Single and double replacements in a nanobody against 4-hydroxy-4-methyl-2-oxoglutarate aldolase

Target aldolase: MDDFSTCDLCDAHKDAGDGGEFRVLPPVFTSYGGRVRFAGPASTVKCHEDNSLVKAALDEPGRGRVLVVDGGGSRRRALVGGNLAAAAARNGWAGLVVDGAVRDLAELAACDVGIRALAAMPMPTVKRNEGQRDLPVQVQGVRVAPGEWVVADEDGIVVMPARP

Starting nanobody (VHH): QVQLVETGGGLVQPGGSLRLSCTASGFRLKWWSMYWVRQAPGKGLEWLSEIEPDDDKTSYADSVKGRFTISRDNAKNTLYLQMNSLQPDDTAVYFCAKESAYALFGSGVMALWGQGTQVTVSS

In silico complex, binder last:
């Protein structure tokens, strides 16, 4: 449960080379949620400055999943704020990895859910019901397919085909 | 763990046909670009074909276009290569391969390979 370590996982895979299925996300994400350590199978959203599908996903039972949000790296508008973080925690999501921005940082830190994102931005998105769910996405140059396992801790975020 | 296994190779006469299979385990084949590559005796690797995720768009090397057809059955997690009008120059070990998860390697970079299956075309 809490006995995983991204450093230990990296040690176990350091000789596999860049062609293996073990991936380390670039070190550009900051922790904003109340849970620093989290792991679970990926559920995916691709969107551009529109959090409609992020909201739809987080309103569902999380069942210990990690929502991976491919926001294209846009920092112009926040995809996740206090209300969505509270919904994620309430609905049993293990965490979020957001290739984009978040807001309401004090509220995020109070929610028992992992939240990784690129930056804080107080301006919210619009809701145009655009985007795609449950398809492979790219997060900072790393492809993540639905169902793959995401593990995050103080040292970083890794992705692998199956539960470690 | 994760693995690709090719089957269906064998001995065939010129003009004949074979269907190769590549069964994937440990990942969902439907989410990834998949490739067929071959290595003839004493030669380097030759890219043959690709099938892309989402729309199953296919691409072929000029040497096999019109004769070979790549396809997949996502329910069986299996990739196929239908080879028609085989000639002796098609004699090779045939491999299937999976695209890299890292975009920095660029398009067409292959990260996971099978063990290969031998195809021999001779009278």
């Amino acid at each position: 449960m809490d006995d995983f370590s991204t450093c230990d996982l990296c040690d176990a895979h350091k000789d596999a080379g860049d062609g293996g299925e073990f991936r380390v996300l670039p070190p550009v994400f900051t922790s904003y949620g109340g849970r620093v350590r989290f792991a679970g199978p990926a559920s995916t959203v691709k969107c551009h400055e529109d959090n409609s599908l992020v909201k739809a996903a987080l309103d569902e039972p999380g069942r210990g999943r990690v929502l991976v949000v491919d926001g294209g790296g846009s920092r112009r508008r926040a995809l996740v704020g206090g209300n969505l973080a509270a919904a994620a925690a309430r609905n049993g999501w293990a965490g979020l990895v957001v290739d984009g921005a978040v807001r309401d940082l004090a509220e995020l830190a109070a929610c028992d859910v992992g939240i990784r994102a690129l930056a804080a931005m107080p301006m919210p998105t619009v809701k145009r019901n655009e985007g795609q769910r449950d398809l492979p996405v790219q997060v900072q140059g790393v492809r993540v397919a639905p169902g793959e396992w995401v593990v995050a801790d103080e040292d970083g975020i890794v992705v692998m085909p199956a539960r470690p | 763990q994760v693995q690709l296994v090719e089957t269906g190779g064998g001995l065939v006469q010129p003009g004949g046909s074979l269907r190769l299979s590549c069964t994937a385990s440990g990942f969902r084949l439907k989410w990834w670009s998949m490739y067929w590559v071959r290595q003839a005796p004493g030669k380097g690797l030759e890219w043959l074909s690709e099938i892309e995720p989402d729309d199953d768009k296919t691409s072929y090397a000029d040497s096999v276009k019109g004769r070979f057809t790549i396809s997949r059955d996502n329910a069986k997690n299996t990739l196929y290569l239908q080879m028609n009008s085989l000639q002796p120059d098609d004699t090779a070990v045939y491999f299937c391969a999976k695209e890299s998860a890292y975009a920095l390697f660029g398009s067409g970079v292959m990260a996971l390979w099978g063990q290969g299956t031998q195809v021999t075309v001779s009278s």

The site combined the target's Asp18 to Val24 loop, the strands and loops from Asp134 to Glu148, and a patch around Pro161. The nanobody met it with CDR1, CDR3 and framework Val2. Numbering is sequential along each chain and follows no antibody scheme. All structures and effects here came from comparing computer predictions, and none was measured.

1. Trp32Glu in CDR1 made predicted binding much weaker. The tryptophan had rested against target Arg143, and the mutant could not be placed reliably on the target. Glutamate might seem a natural partner for arginine, but this spot probably needed the broad aromatic face.

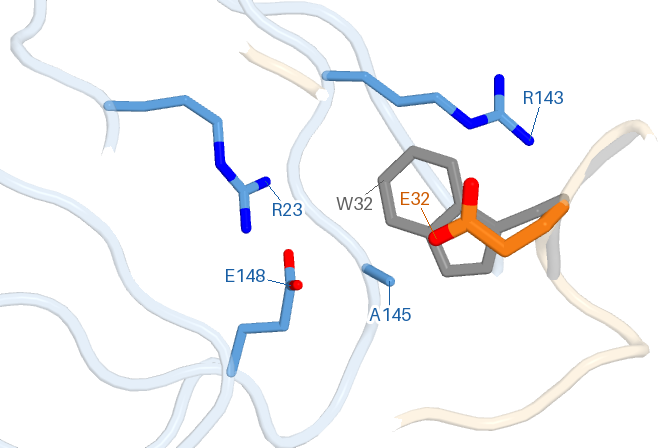
Trp32Glu overlaid on the earlier pose, with the old side chain in gray, the new one in orange, and target residues including Arg143 and Ala145 in blue. Here and below, any dashes link polar atoms that lie close in one sampled model; only those that persist from model to model count as bonds in the text.

2. Asp54Tyr in CDR2 gave a poorer predicted binder. The aspartate had no consistent contact with the target, yet the mutant lacked a well-defined binding mode, so the contacts did not explain the loss.

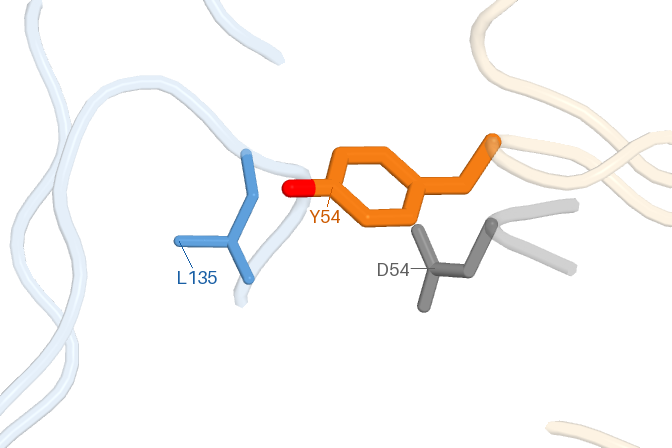
Asp54Tyr with target Leu135.

3. With Tyr102Asp in CDR3, the modelled interface deteriorated. Tyrosine had hydrogen bonded to the backbone of target Phe22 and Val24 while lying against Arg23 and Val142, linking two segments of the site. The mutant's placement was uncertain, and aspartate was presumably too short and polar to do both jobs.

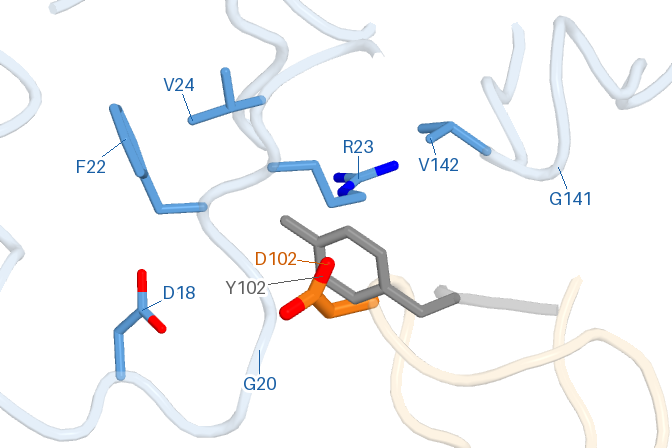
Tyr102Asp among target Phe22, Arg23, Val24 and Val142.

4. Asp55Glu + Ala111Asp was predicted to be strongly deleterious. Asp55 in CDR2 had no regular partner, whereas Ala111 in CDR3 sat against target Gly19. No dependable complex emerged. A new carboxylate near target Asp18 and Glu21 may have been repelled, although neither replacement was tested alone.

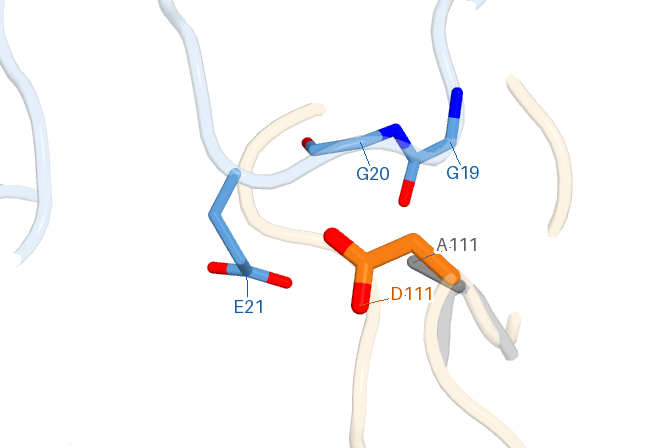
Ala111Asp overlaid on the earlier pose beside target Gly19, Gly20 and Glu21.

5. Predicted binding was far weaker for Ala101Asp + Ala111Arg. Ala101 in CDR3 had touched target Arg23 and shared a main-chain hydrogen bond with Arg143, and the mutant found no convincing orientation. Two larger, charged side chains may have been hard to fit where CDR3 ran close to the target.

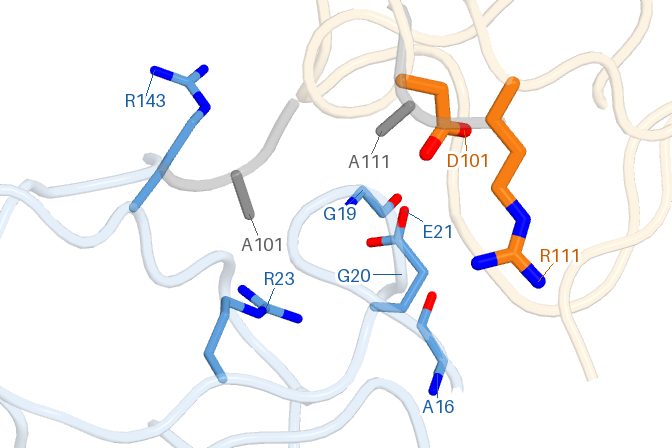
Ala101Asp + Ala111Arg overlaid on the earlier pose, with target Gly19, Glu21, Arg23 and Arg143.

6. Ala111Leu weakened predicted binding. Alanine's methyl group had fitted against target Gly19, but with leucine the docking became unreliable. Since leucine is uncharged, this suggested that bulk alone was a problem beside the loop.

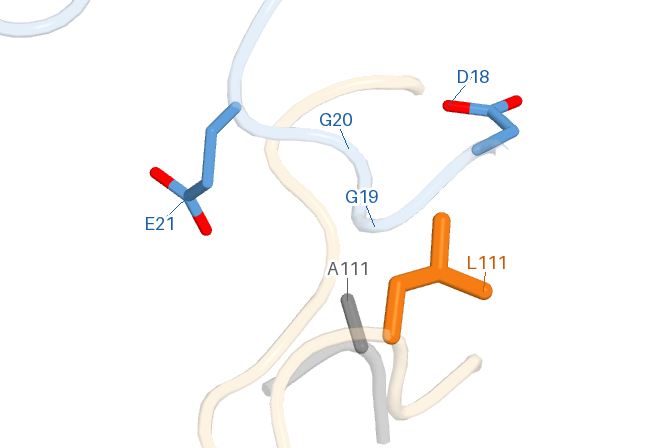
Ala111Leu beside target Asp18 to Glu21.

7. Trp31Lys + Tyr102Lys was a much poorer predicted binder. Trp31 in CDR1 had covered target Leu135, Pro136, Ala145 and Pro146, with its backbone hydrogen bonded to Arg143. The mutant had no trustworthy fit. Lysine would be expected to suit that nonpolar patch badly, but the Tyr102 ring was removed too, so the damage could not be apportioned.

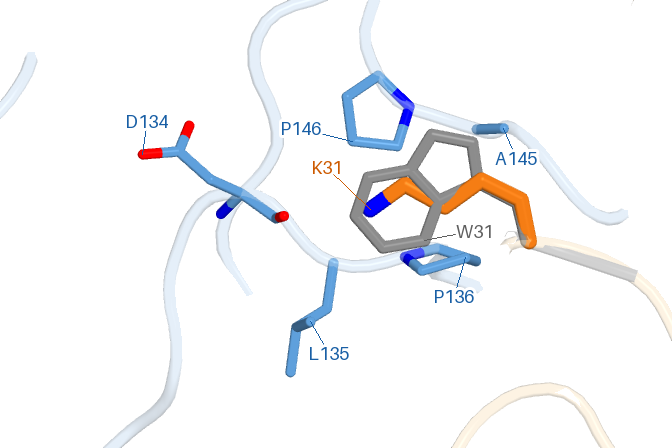
Trp31Lys overlaid on the earlier pose, with target Leu135, Pro136, Ala145 and Pro146.

8. Ala101Pro improved the modelled interface, and this mutant replaced the start as the working design. Proline kept both the contact with target Arg23 and the main-chain hydrogen bond with Arg143, which it can accept through its carbonyl. With those contacts preserved, the gain may have come from its ring holding CDR3 in a suitable shape.

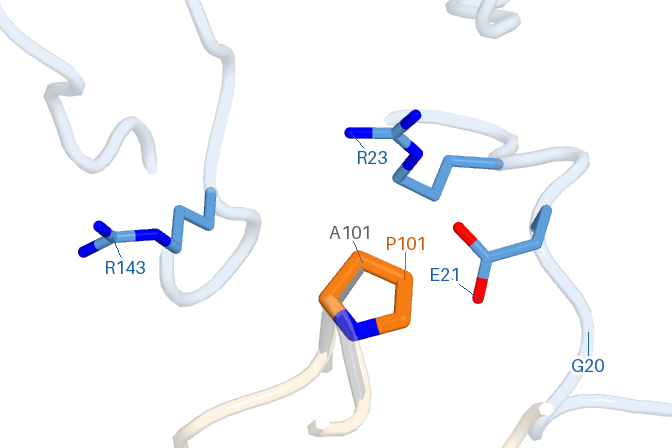
Ala101Pro with target Gly20, Glu21, Arg23 and Arg143.

9. Ala111Gly was predicted to be beneficial and joined Pro101 in the working design. Alanine by then only grazed target Gly19 and Glu21, and glycine grazed just Gly19. Elsewhere, binder Glu99 gained a salt bridge to target Arg143, while binder Ala103 lost its main-chain hydrogen bond with target Gly141. Removing the methyl group may have let CDR3 settle differently.

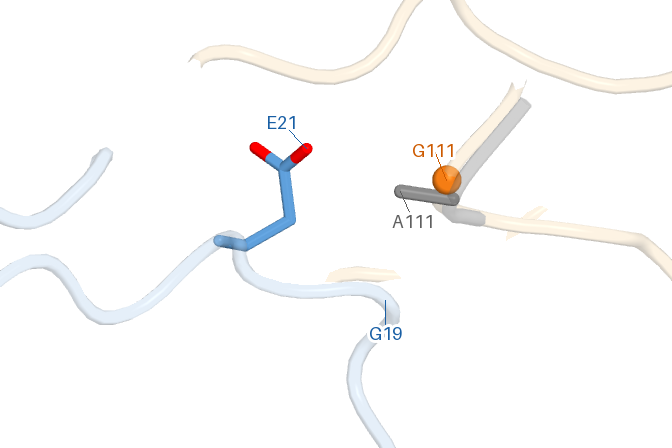
Ala111Gly beside target Gly19 and Glu21.

10. The modelled interface deteriorated sharply with Glu99Trp in CDR3. The replacement removed the carboxylate paired with target Arg143 and left the binding geometry unresolved. Lost charge, the bulk of the indole, or both could have been responsible.

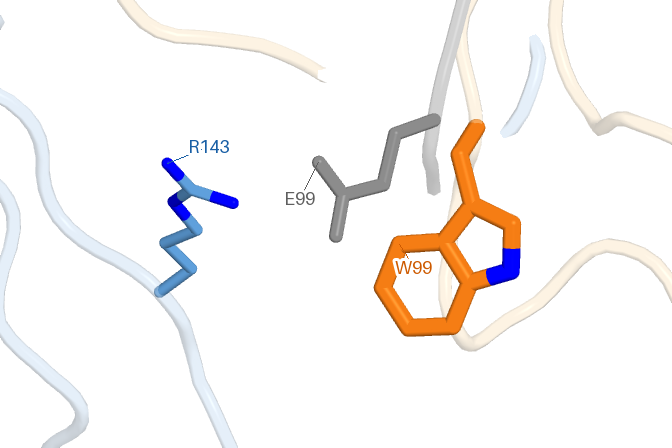
Glu99Trp overlaid on the earlier pose near target Arg143.

11. Phe27Trp in CDR1 made a poorer predicted binder. Either ring only brushed target Pro161, so the larger one added little there. Binder Val2 lost its contact with target Glu21 and binder Leu112 gained one, hinting that tryptophan disturbed its neighbours.

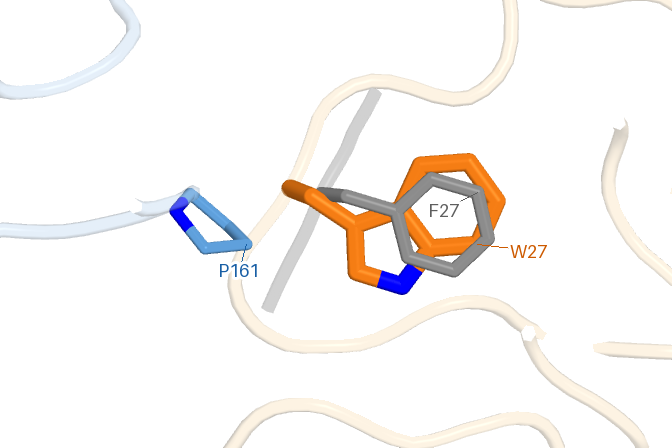
Phe27Trp near target Pro161.

12. Pro101Glu + Leu112His left predicted binding much weaker. In the working design, Pro101 nestled against target Gly20, Glu21 and Arg23 and bonded to the Arg143 backbone, while Leu112 in CDR3 leaned on target Asp18. The mutant could not be positioned with confidence. Both replacements made packing residues more polar, and either might have done the harm.

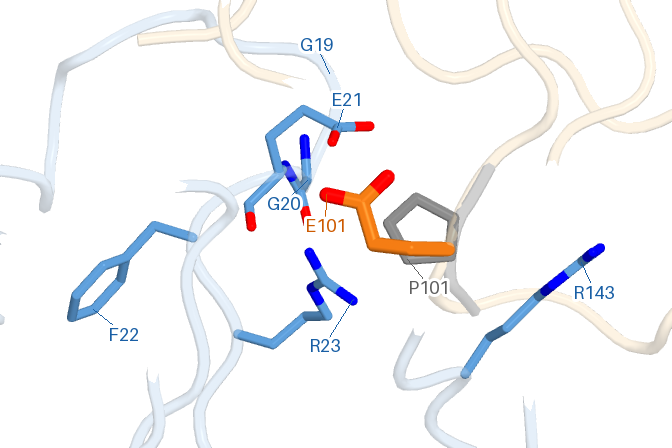
Pro101Glu overlaid on the earlier pose, with target Gly20, Glu21, Arg23 and Arg143.

13. Pro101Asp on its own was predicted to be highly deleterious. Proline's close fit against the target loop gave way to an undefined arrangement, so an acid here was enough to spoil the model. Despite the nearby arginines, it probably cost rigidity and put negative charge too near target Glu21.

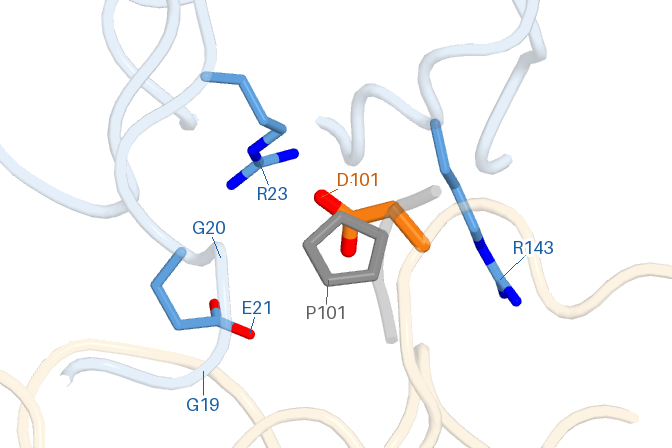
Pro101Asp overlaid on the earlier pose, with target Glu21, Arg23 and Arg143.

14. Predicted binding was weaker with Gly111Thr. Threonine pressed on target Gly19 and hydrogen bonded to Glu21, and binder Tyr102 and Ala103 regained hydrogen bonds to the backbone of target Phe22 and Gly141, respectively. However, binder Pro101 and Tyr102 both lost contact with target Gly20. A close approach to that loop seemed to matter more than the added hydrogen bonds.

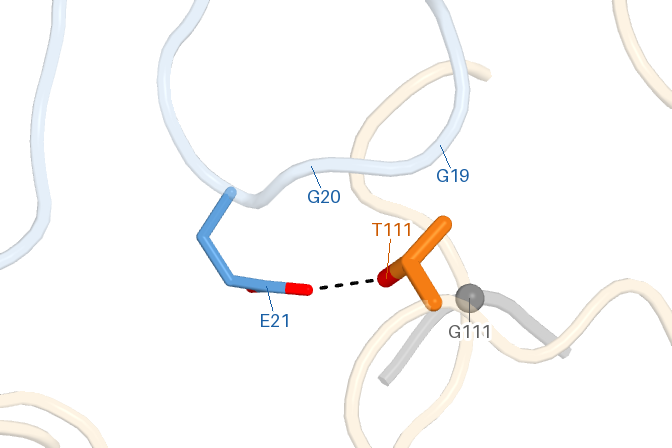
Gly111Thr beside target Gly19, Gly20 and Glu21.

15. Trp32Glu, now in the Pro101 and Gly111 background, again gave a far poorer predicted binder. The indole had been lying against target Ala145 as well as Arg143, and without it no credible complex formed. The CDR3 changes evidently had not made this ring dispensable.

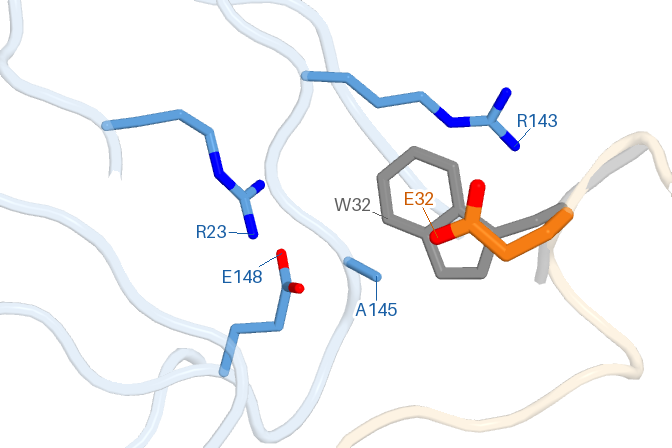
Trp32Glu overlaid on the earlier pose, with target Arg23, Arg143, Ala145 and Glu148.

16. With Tyr102Glu, the modelled interface deteriorated greatly. Tyrosine had fitted against target Gly20, Arg23 and Val142, whereas glutamate only skimmed Arg23, Gly141 and Val142. The nanobody shifted, and its Val2 came away from target Glu21. As with aspartate, an acid seemed unable to substitute for the ring's packing surface.

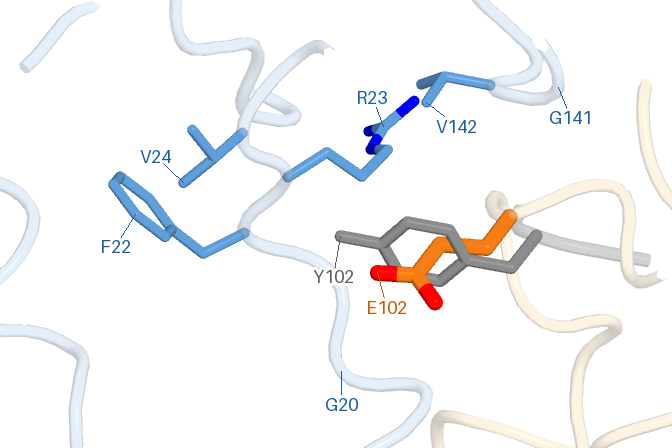
Tyr102Glu among target Gly20, Arg23, Gly141 and Val142.

17. Gly26Leu + Phe105His gave stronger predicted binding, and both replacements were kept. In CDR1, glycine had lightly touched target Pro161, and leucine extended that light contact to Ala162. In CDR3, phenylalanine had lain against target Gln138 and Arg143, while histidine stayed on Arg143 and added a hydrogen bond to it. Binder Leu112 also gained contact with target Glu21, and binder Glu99 lost its salt bridge. The new hydrogen bond was a plausible contributor, but the pair was never separated.

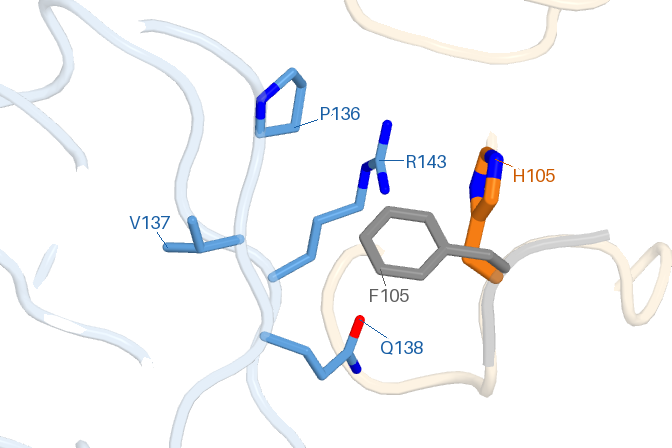
Phe105His with target Gln138 and Arg143.

The best design overall carried Gly26Leu + Ala101Pro + Phe105His + Ala111Gly. It was a far better predicted binder than the start, with a confidently modelled interface.

Final nanobody: QVQLVETGGGLVQPGGSLRLSCTASLFRLKWWSMYWVRQAPGKGLEWLSEIEPDDDKTSYADSVKGRFTISRDNAKNTLYLQMNSLQPDDTAVYFCAKESPYALHGSGVMGLWGQGTQVTVSS

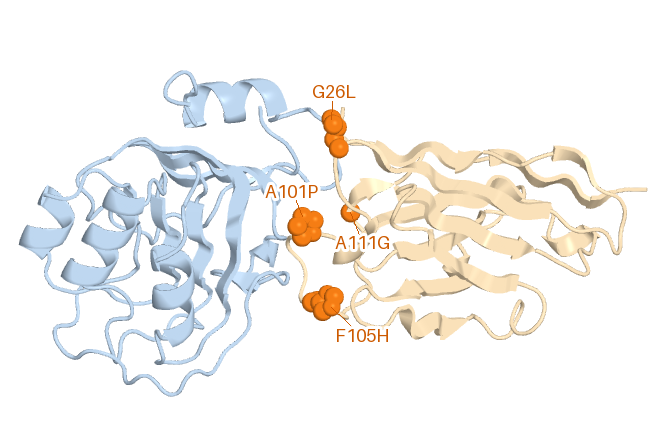
The whole final complex, with the target in pale blue, the binder in pale orange, and side chains that differ from the start as orange spheres.

Against this target, the predictions favored an interface carried by aromatic side chains. Binder Trp32 lay on target Arg143, and binder Tyr102 spanned target Arg23 and Val142 while bonding to the loop backbone. Binder Trp31 covered the nonpolar patch around target Pro136 and Pro146, though it was only replaced as part of a pair. Binder Val2, Lys98 and Leu112 supported these by surrounding target Glu21, with Lys98 forming a salt bridge.

In CDR3, the predictions favored proline at 101, with its main-chain bond to target Arg143, and glycine at 111, beside the target's glycine-rich loop. Histidine at 105 and leucine at 26 were favored together. They went against acids at binder positions 32, 101 and 102, even with target arginines close by, as well as larger side chains at 111, tryptophan at 27 or 99, and tyrosine at 54.